Engineer: Our target is the chemotaxis protein CheW from Clostridium, an adaptor that links chemoreceptors to the kinase CheA; the sequence may be one domain of it. The binder is a nanobody, and both are numbered sequentially along the chains shown.
Target sequence: MDYEKILIFNIAGSEFAISIKEVHRILNQCHITFIPEKEYFIEGIIDYSDDVLNVINLAKLFSIEERDEEELTLIIVTKEDKKVALKTNGVSKIIDLNLENKKSIPQLAFEEGNFFSEVVKFEGKLVILLDIEKILRFA
Starting nanobody: QVQLQESGGGLVQAGGSLRLSCVASGRIDPDNLMVWFRQAPGKERKFVAAILLGPKKYAESVKGRFTISRDNAKNTVHLQMNSLKPEDTAVYYCHSEDLFSGVQYWGKGTQVTVSS

Folding the sequences together gives this model.
Amino acid sequence: MDYEKILIFNIAGSEFAISIKEVHRILNQCHITFIPEKEYFIEGIIDYSDDVLNVINLAKLFSIEERDEEELTLIIVTKEDKKVALKTNGVSKIIDLNLENKKSIPQLAFEEGNFFSEVVKFEGKLVILLDIEKILRFA
Amino acid sequence: QVQLQESGGGLVQAGGSLRLSCVASGRIDPDNLMVWFRQAPGKERKFVAAILLGPKKYAESVKGRFTISRDNAKNTVHLQMNSLKPEDTAVYYCHSEDLFSGVQYWGKGTQVTVSS
Repeated sequence: MDYEKILIFNIAGSEFAISIKEVHRILNQCHITFIPEKEYFIEGIIDYSDDVLNVINLAKLFSIEERDEEELTLIIVTKEDKKVALKTNGVSKIIDLNLENKKSIPQLAFEEGNFFSEVVKFEGKLVILLDIEKILRFA
Repeated sequence: QVQLQESGGGLVQAGGSLRLSCVASGRIDPDNLMVWFRQAPGKERKFVAAILLGPKKYAESVKGRFTISRDNAKNTVHLQMNSLKPEDTAVYYCHSEDLFSGVQYWGKGTQVTVSS
């Protein structure tokens, strides 16, 4: 049986996941500097160590309605020397995902700009797996 | 067992608005993929909009004008269509798919006609 560790997190009531191997850091309290005139999905920037990272608003990227007073959790992801921060509404847990339980999302609905590669059911709930590489190239 | 029924179609002038509804006869899992397609006479059926959980996706031709939404308590999916154009004229179909079982449901469609 092949397994992959995934980090499950929430965005506006929906659950998403990424491979733990792509997670660099989780920040629960962070000041985001707002930047006008950026792409609609850029919330702002943060200072992290010696870097300035874009903060991607995943809810806006996915056309999900936000609530301004939800908790803020940033997940810093890295792939191929690129780092960005993902704005989320909280990290739930880390689980071992059985790779046999993944299903592809039909191309008819999410062909272009598809950041969702697969879905999995965990404890009776659907969790959407994100394609971090596509998100990083888009940003 | 589950049947989808669209409503809200009709004749409207260019620039007008319509709100389509798709009601399921039985309980549809909130996790089902819900999609609107449309088919103009003599043309292939084309994707319009989809919603999976919270995430939504739109065809470029309707982005900014159409909004998909779902009300799980009422087993209903809506398509709000604003700033309608004659090229939006088509039969609009509601579609549901359970991503794990592959079970699909289709509605019978509702006609939307946009006159100039």
How does the starting design sit?

Analyst: All structures and binding effects here are computed, not measured. In the model, CDR2 lies across a largely greasy surface. The binder's Leu52 and Leu53 rest on target Leu126 and Ile128, Pro55 meets Phe16, Ile64, Phe116 and Ile128, and Lys57 lies along Phe110. The backbones of Gly54 and Lys56 hydrogen-bond to Ser14 and Phe62. In CDR1, Asp31 hydrogen-bonds to the backbone of Leu126, while Leu33 joins framework Phe47 against Ala109. In CDR3, Leu99 covers Pro106 and Val119, and Phe100 spans Lys103, Val119, Val120, Lys121 and Leu126. This is the first reference.

Engineer: Take p.Pro55Ala in CDR2. What does trimming that side chain do?

Analyst: Proline touches four nonpolar target residues. The change is predicted to leave affinity about the same, so the reference stays. Alanine keeps only Ile64 and Phe116, but Phe47 gains Leu108, and the hydrogen bond to Ser14 passes from the backbone of Gly54 to that of Leu53. These small gains may offset the lost surface.

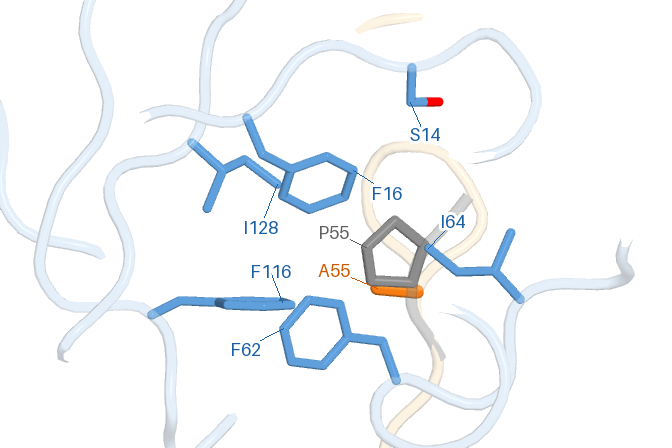
Close-up of p.Pro55Ala, with the old side chain gray, the new one orange, and target Ser14, Phe16, Phe62, Ile64, Phe116 and Ile128 blue. Here and below, any dashes link polar atoms that lie close in one sampled model; the text counts only contacts that most of the models share.

Engineer: Next, p.Leu52Lys, also in CDR2.

Analyst: Leu52 sits on target Leu126 and Ile128. The design is predicted to bind far worse, and the reference is kept. The model gives no reliable placement for the lysine, so its contacts can't be read. A likely reason is that a charged side chain is poorly suited to a nonpolar patch.

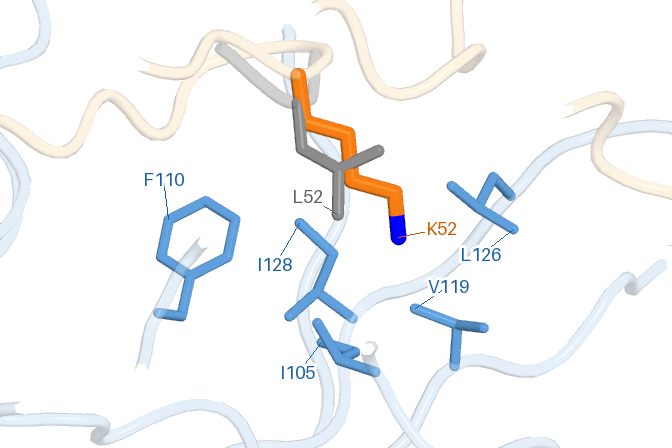
Close-up of p.Leu52Lys laid onto the earlier design's pose, with target Ile105, Phe110, Val119, Leu126 and Ile128.

Engineer: And p.Asp29Thr, at the edge of CDR1?

Analyst: Asp29 only grazes target Lys121. No clear effect on affinity is expected, and the reference stands. Threonine makes no lasting contact; with so little touching before, there was probably little to lose.

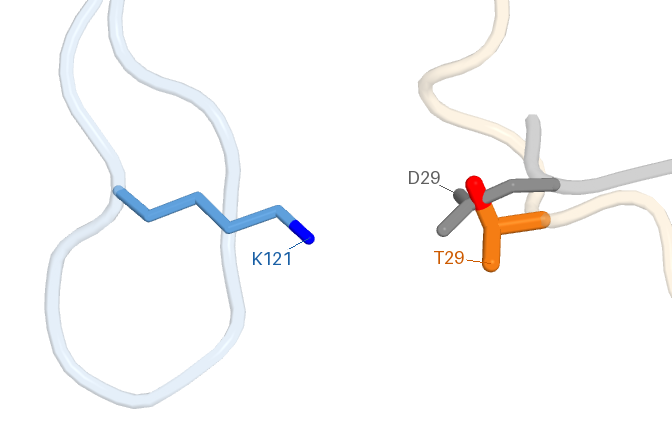
Close-up of p.Asp29Thr, with target Lys121.

Engineer: Deeper in CDR1, consider p.Leu33Ser.

Analyst: Leu33 covers target Ala109. The change is expected to reduce affinity, so it is not carried forward. Serine has no steady contact, and Leu52 loses Leu126. Val35, Ala50 and His95 pick up Ala109, Phe110 and Leu108, seemingly without making up the difference. The small polar side chain probably gives up useful nonpolar cover.

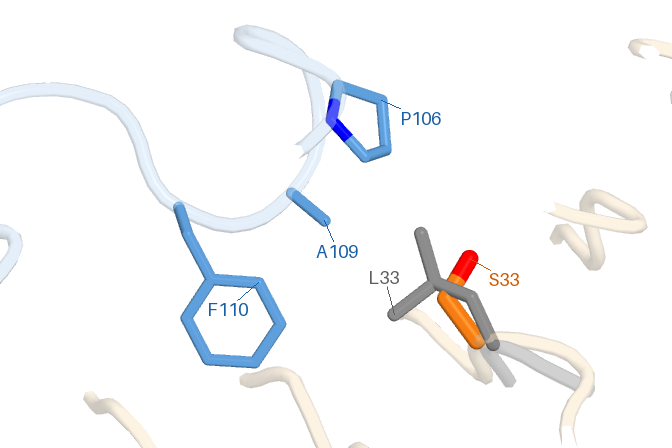
Close-up of p.Leu33Ser, with target Pro106, Ala109 and Phe110.

Engineer: What about p.Gly54Thr, where only the backbone reaches the target?

Analyst: Gly54 hydrogen-bonds to Ser14 through its backbone. The predicted effect is neutral, and the reference remains. Threonine's side chain now hydrogen-bonds to Ser14 and rests against it. One polar link seems to have replaced another.

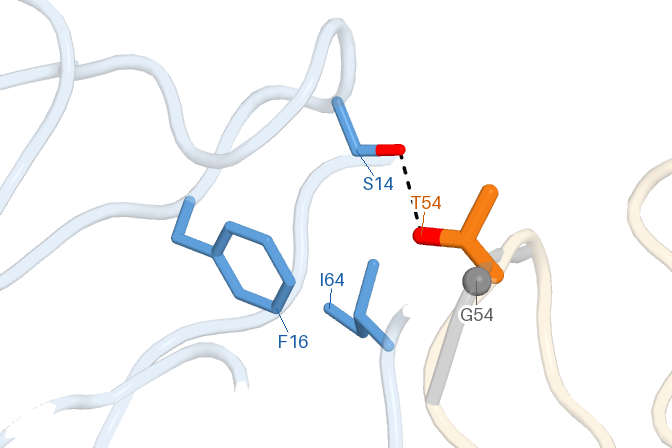
Close-up of p.Gly54Thr, with target Ser14, Phe16 and Ile64.

Engineer: Back to position 29, this time with p.Asp29Asn.

Analyst: The starting point is the same light touch on Lys121. Affinity is again predicted to be about unchanged, and the reference holds. Asparagine, similar in size but uncharged, finds no steady partner. As with threonine, the original contact was probably too weak to matter much.

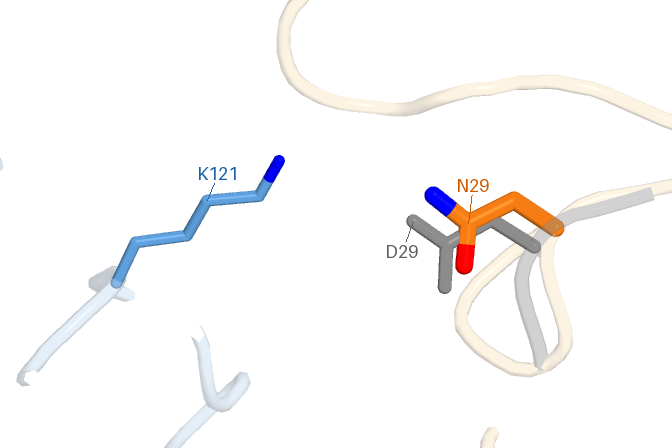
Close-up of p.Asp29Asn, with target Lys121.

Engineer: Phe100 has the broadest reach in CDR3. What follows from p.Phe100Leu?

Analyst: Phenylalanine touches Lys103, Val119, Val120, Lys121 and Leu126. The design is predicted to bind about as well as the reference, which stays. Leucine keeps Lys103, Lys121 and Leu126 but loses both valines, and Leu52 loses Leu126. The contacts alone don't explain why this costs so little, though leucine does remain nonpolar.

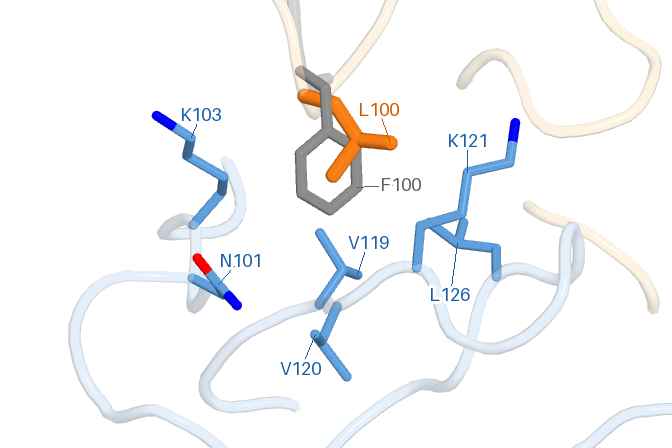
Close-up of p.Phe100Leu, with target Asn101, Lys103, Val119, Val120, Lys121 and Leu126.

Engineer: Now p.Leu33Asp, a charged residue where serine was tried.

Analyst: Leucine's contact is again Ala109. The change is predicted to destabilize the complex, and the reference is retained. Aspartate lies against Pro106 instead, and Leu52 again loses Leu126. Like serine, it probably suits these nonpolar surroundings less well than leucine.

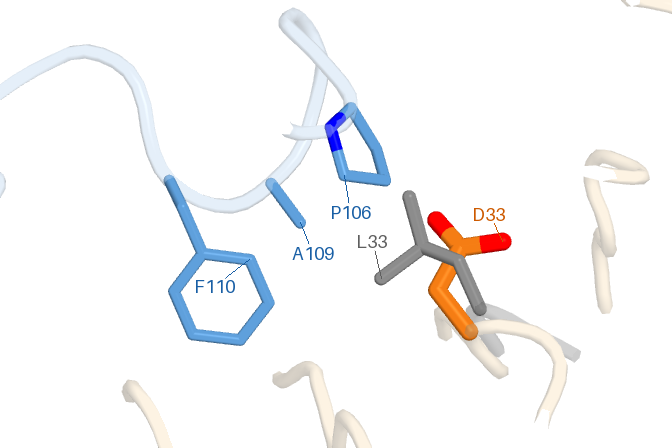
Close-up of p.Leu33Asp, with target Pro106, Ala109 and Phe110.

Engineer: Here three changes come together: p.Gly54Leu/Val103Pro/Gln104Asn.

Analyst: Gly54 offers its backbone hydrogen bond to Ser14; Val103 and Gln104 have no steady contact. Together they have no clear predicted effect, so the reference stays. Leu54 reaches Phe16 and Phe116, while positions 103 and 104 remain unengaged. The whole pose shifts: Leu52 swaps Ile128 for Ile105, Pro55 loses Phe16 and Ile64, and Phe100 gains Asn101. Gains and losses may cancel, but the separate effects can't be told apart.

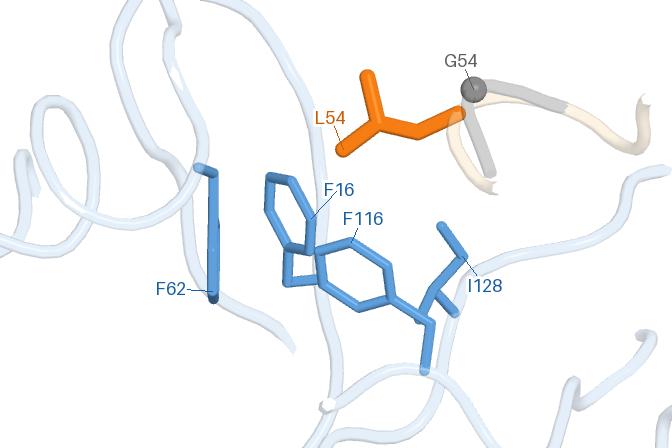
Close-up of p.Gly54Leu, the old binder laid onto the new pose, with target Phe16, Phe62, Phe116 and Ile128.

Engineer: Another set: p.Leu52Phe/Lys57Asn/Glu97Asp.

Analyst: Leu52 touches Leu126 and Ile128, Lys57 touches Phe110, and Glu97 just brushes Pro106. The combination is predicted to be roughly neutral, and the reference is unchanged. Phe52 keeps its two partners and adds Ile105 and Val119; Asn57 and Asp97 keep the old contacts, while Leu99 loses Val119. Phenylalanine's nonpolar character plausibly suits this patch, though the set doesn't isolate it.

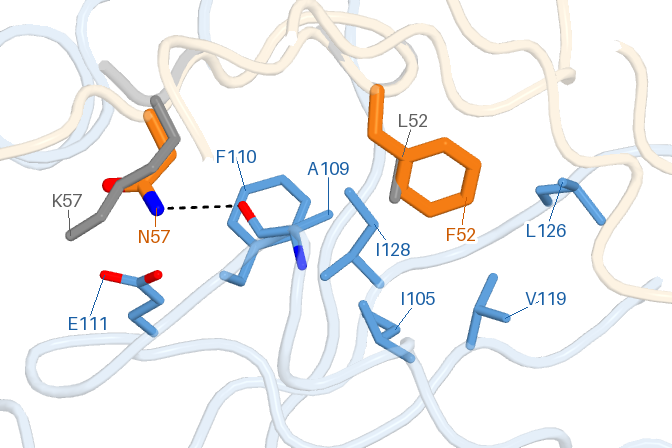
Close-up of p.Leu52Phe/Lys57Asn, with target Ile105, Ala109, Phe110, Glu111, Val119, Leu126 and Ile128.

Engineer: And p.Glu97Asp by itself?

Analyst: Glutamate makes only that slight contact with Pro106. Alone, the change is expected to enhance affinity, and this design becomes the reference. Asp97 hydrogen-bonds to target Gln107 and rests against it. Phe47 also gains Leu108 and Glu111, and Lys56 gains a hydrogen bond to the backbone of Ser63. The new polar contact with Gln107 is a likely contributor.

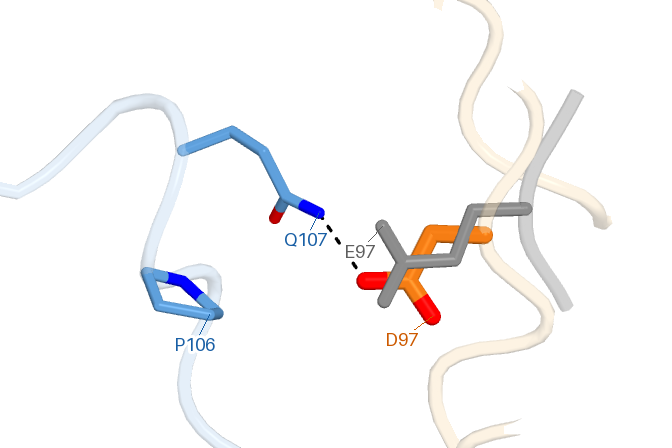
Close-up of p.Glu97Asp, with target Pro106 and Gln107.

Engineer: On that reference, what does p.Asp31Tyr do in CDR1?

Analyst: Asp31 lies against Leu126. The predicted effect is strongly negative, and the reference stays. Yet tyrosine touches Lys125 and Leu126 and hydrogen-bonds to the backbone of Gly124, while Asp29 forms a salt bridge with Lys121. Phe47 loses Glu111, and Lys56 loses its bond to Ser63. These contacts don't account for so large a drop; losing a negative charge near Lys121 and Lys125 may be part of it.

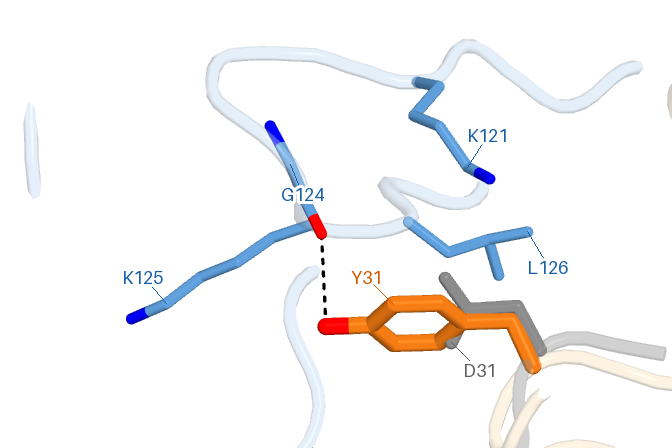
Close-up of p.Asp31Tyr, with target Lys121, Gly124, Lys125 and Leu126.

Engineer: Next is p.Lys57His/Asp97Glu/Val103Pro, which also restores the original residue at 97.

Analyst: Lys57 now touches Leu108 and hydrogen-bonds to the backbone of Glu112, Asp97 holds Gln107, and Val103 is free of the target. The set is predicted to bind about as well as the reference, which remains. His57 meets Glu111, Gly113 and Asn114; Glu97 keeps the hydrogen bond to Gln107 but less of the contact, and His95 loses Gln107 entirely. New contacts at 57 may balance those losses, but no single change can be credited.

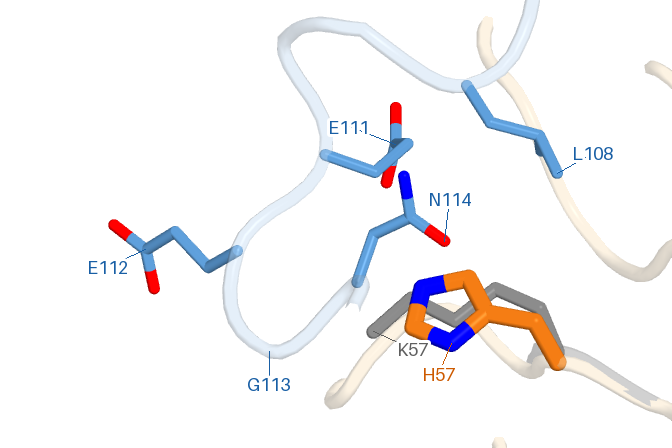
Close-up of p.Lys57His, with target Leu108, Glu111, Glu112, Gly113 and Asn114.

Engineer: Now three neighbors in CDR2: p.Leu53Gly/Gly54Leu/Pro55Ala.

Analyst: Leu53 covers Leu126, Gly54 lightly touches Ser14 and Ile64, and Pro55 meets Phe16, Ile64, Phe116 and Ile128. Together the changes are predicted to stabilize the complex, and they are carried forward. Leu54 now covers Ser14 and Ile64, Ala55 keeps Phe16 and Phe116, and Gly53 has little contact. Asp29 and Asp31 both form salt bridges with Lys121. Nonpolar cover may have moved from 53 to 54, but the credit belongs to the set.

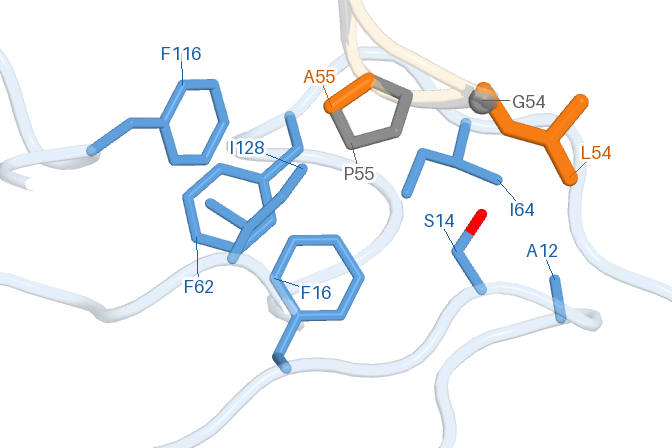
Close-up of p.Gly54Leu/Pro55Ala, with target Ala12, Ser14, Phe16, Phe62, Ile64, Phe116 and Ile128.

Engineer: On this newer reference, how does p.Lys57Leu fare?

Analyst: Lys57 touches Phe110 and hydrogen-bonds to the backbone of Gly113. The design is predicted to bind better and becomes the reference. Leu57 gives up both contacts and settles on Phe116, while Leu54 loses Ser14. A nonpolar side chain probably suits that aromatic neighbor.

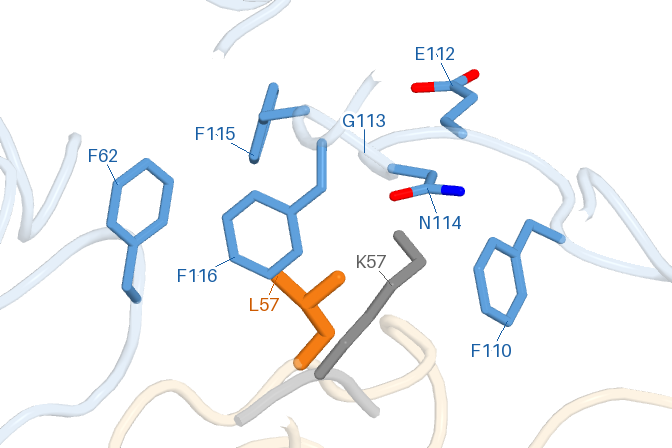
Close-up of p.Lys57Leu, with target Phe62, Phe110, Glu112, Gly113, Asn114, Phe115 and Phe116.

Engineer: So which design finishes best, and what does this target want?

Analyst: The last reference is the overall best, carrying p.Leu53Gly/Gly54Leu/Pro55Ala/Lys57Leu/Glu97Asp, with a large predicted gain in affinity over the start.
Final nanobody: QVQLQESGGGLVQAGGSLRLSCVASGRIDPDNLMVWFRQAPGKERKFVAAILGLAKLYAESVKGRFTISRDNAKNTVHLQMNSLKPEDTAVYYCHSDDLFSGVQYWGKGTQVTVSS

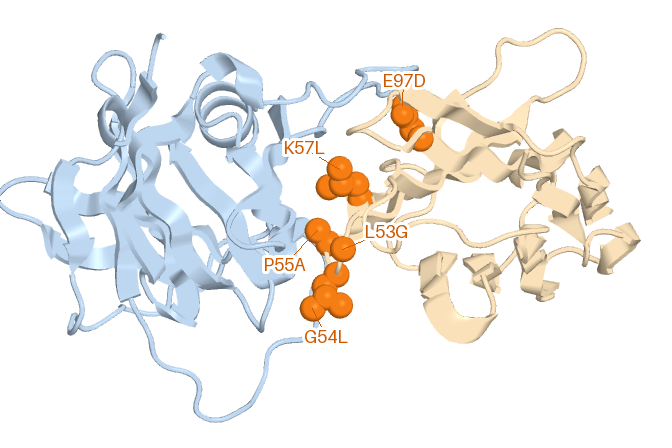
The whole final complex, target pale blue and binder pale orange, with the side chains that differ from the start as orange spheres.

Analyst: The predictions favor a nonpolar core with selective polar contacts at its edge. Position 52 wants a nonpolar side chain against Leu126 and Ile128, and lysine there is the clearest thing to avoid. Position 33 favors leucine over serine or aspartate. Leucine at 57 suits Phe116, whereas asparagine and histidine were seen only in mixed sets. At 54 and 55, leucine and alanine work within the winning trio, but alanine alone was neutral and leucine was neutral in another set. Position 100 tolerates phenylalanine or leucine.

Keep aspartate at 31, near Lys121, and avoid tyrosine there. Aspartate at 97 helped alone through Gln107, though not clearly in a set where that contact was missing. Position 29 appears permissive. Whether any of these designs really binds remains unknown.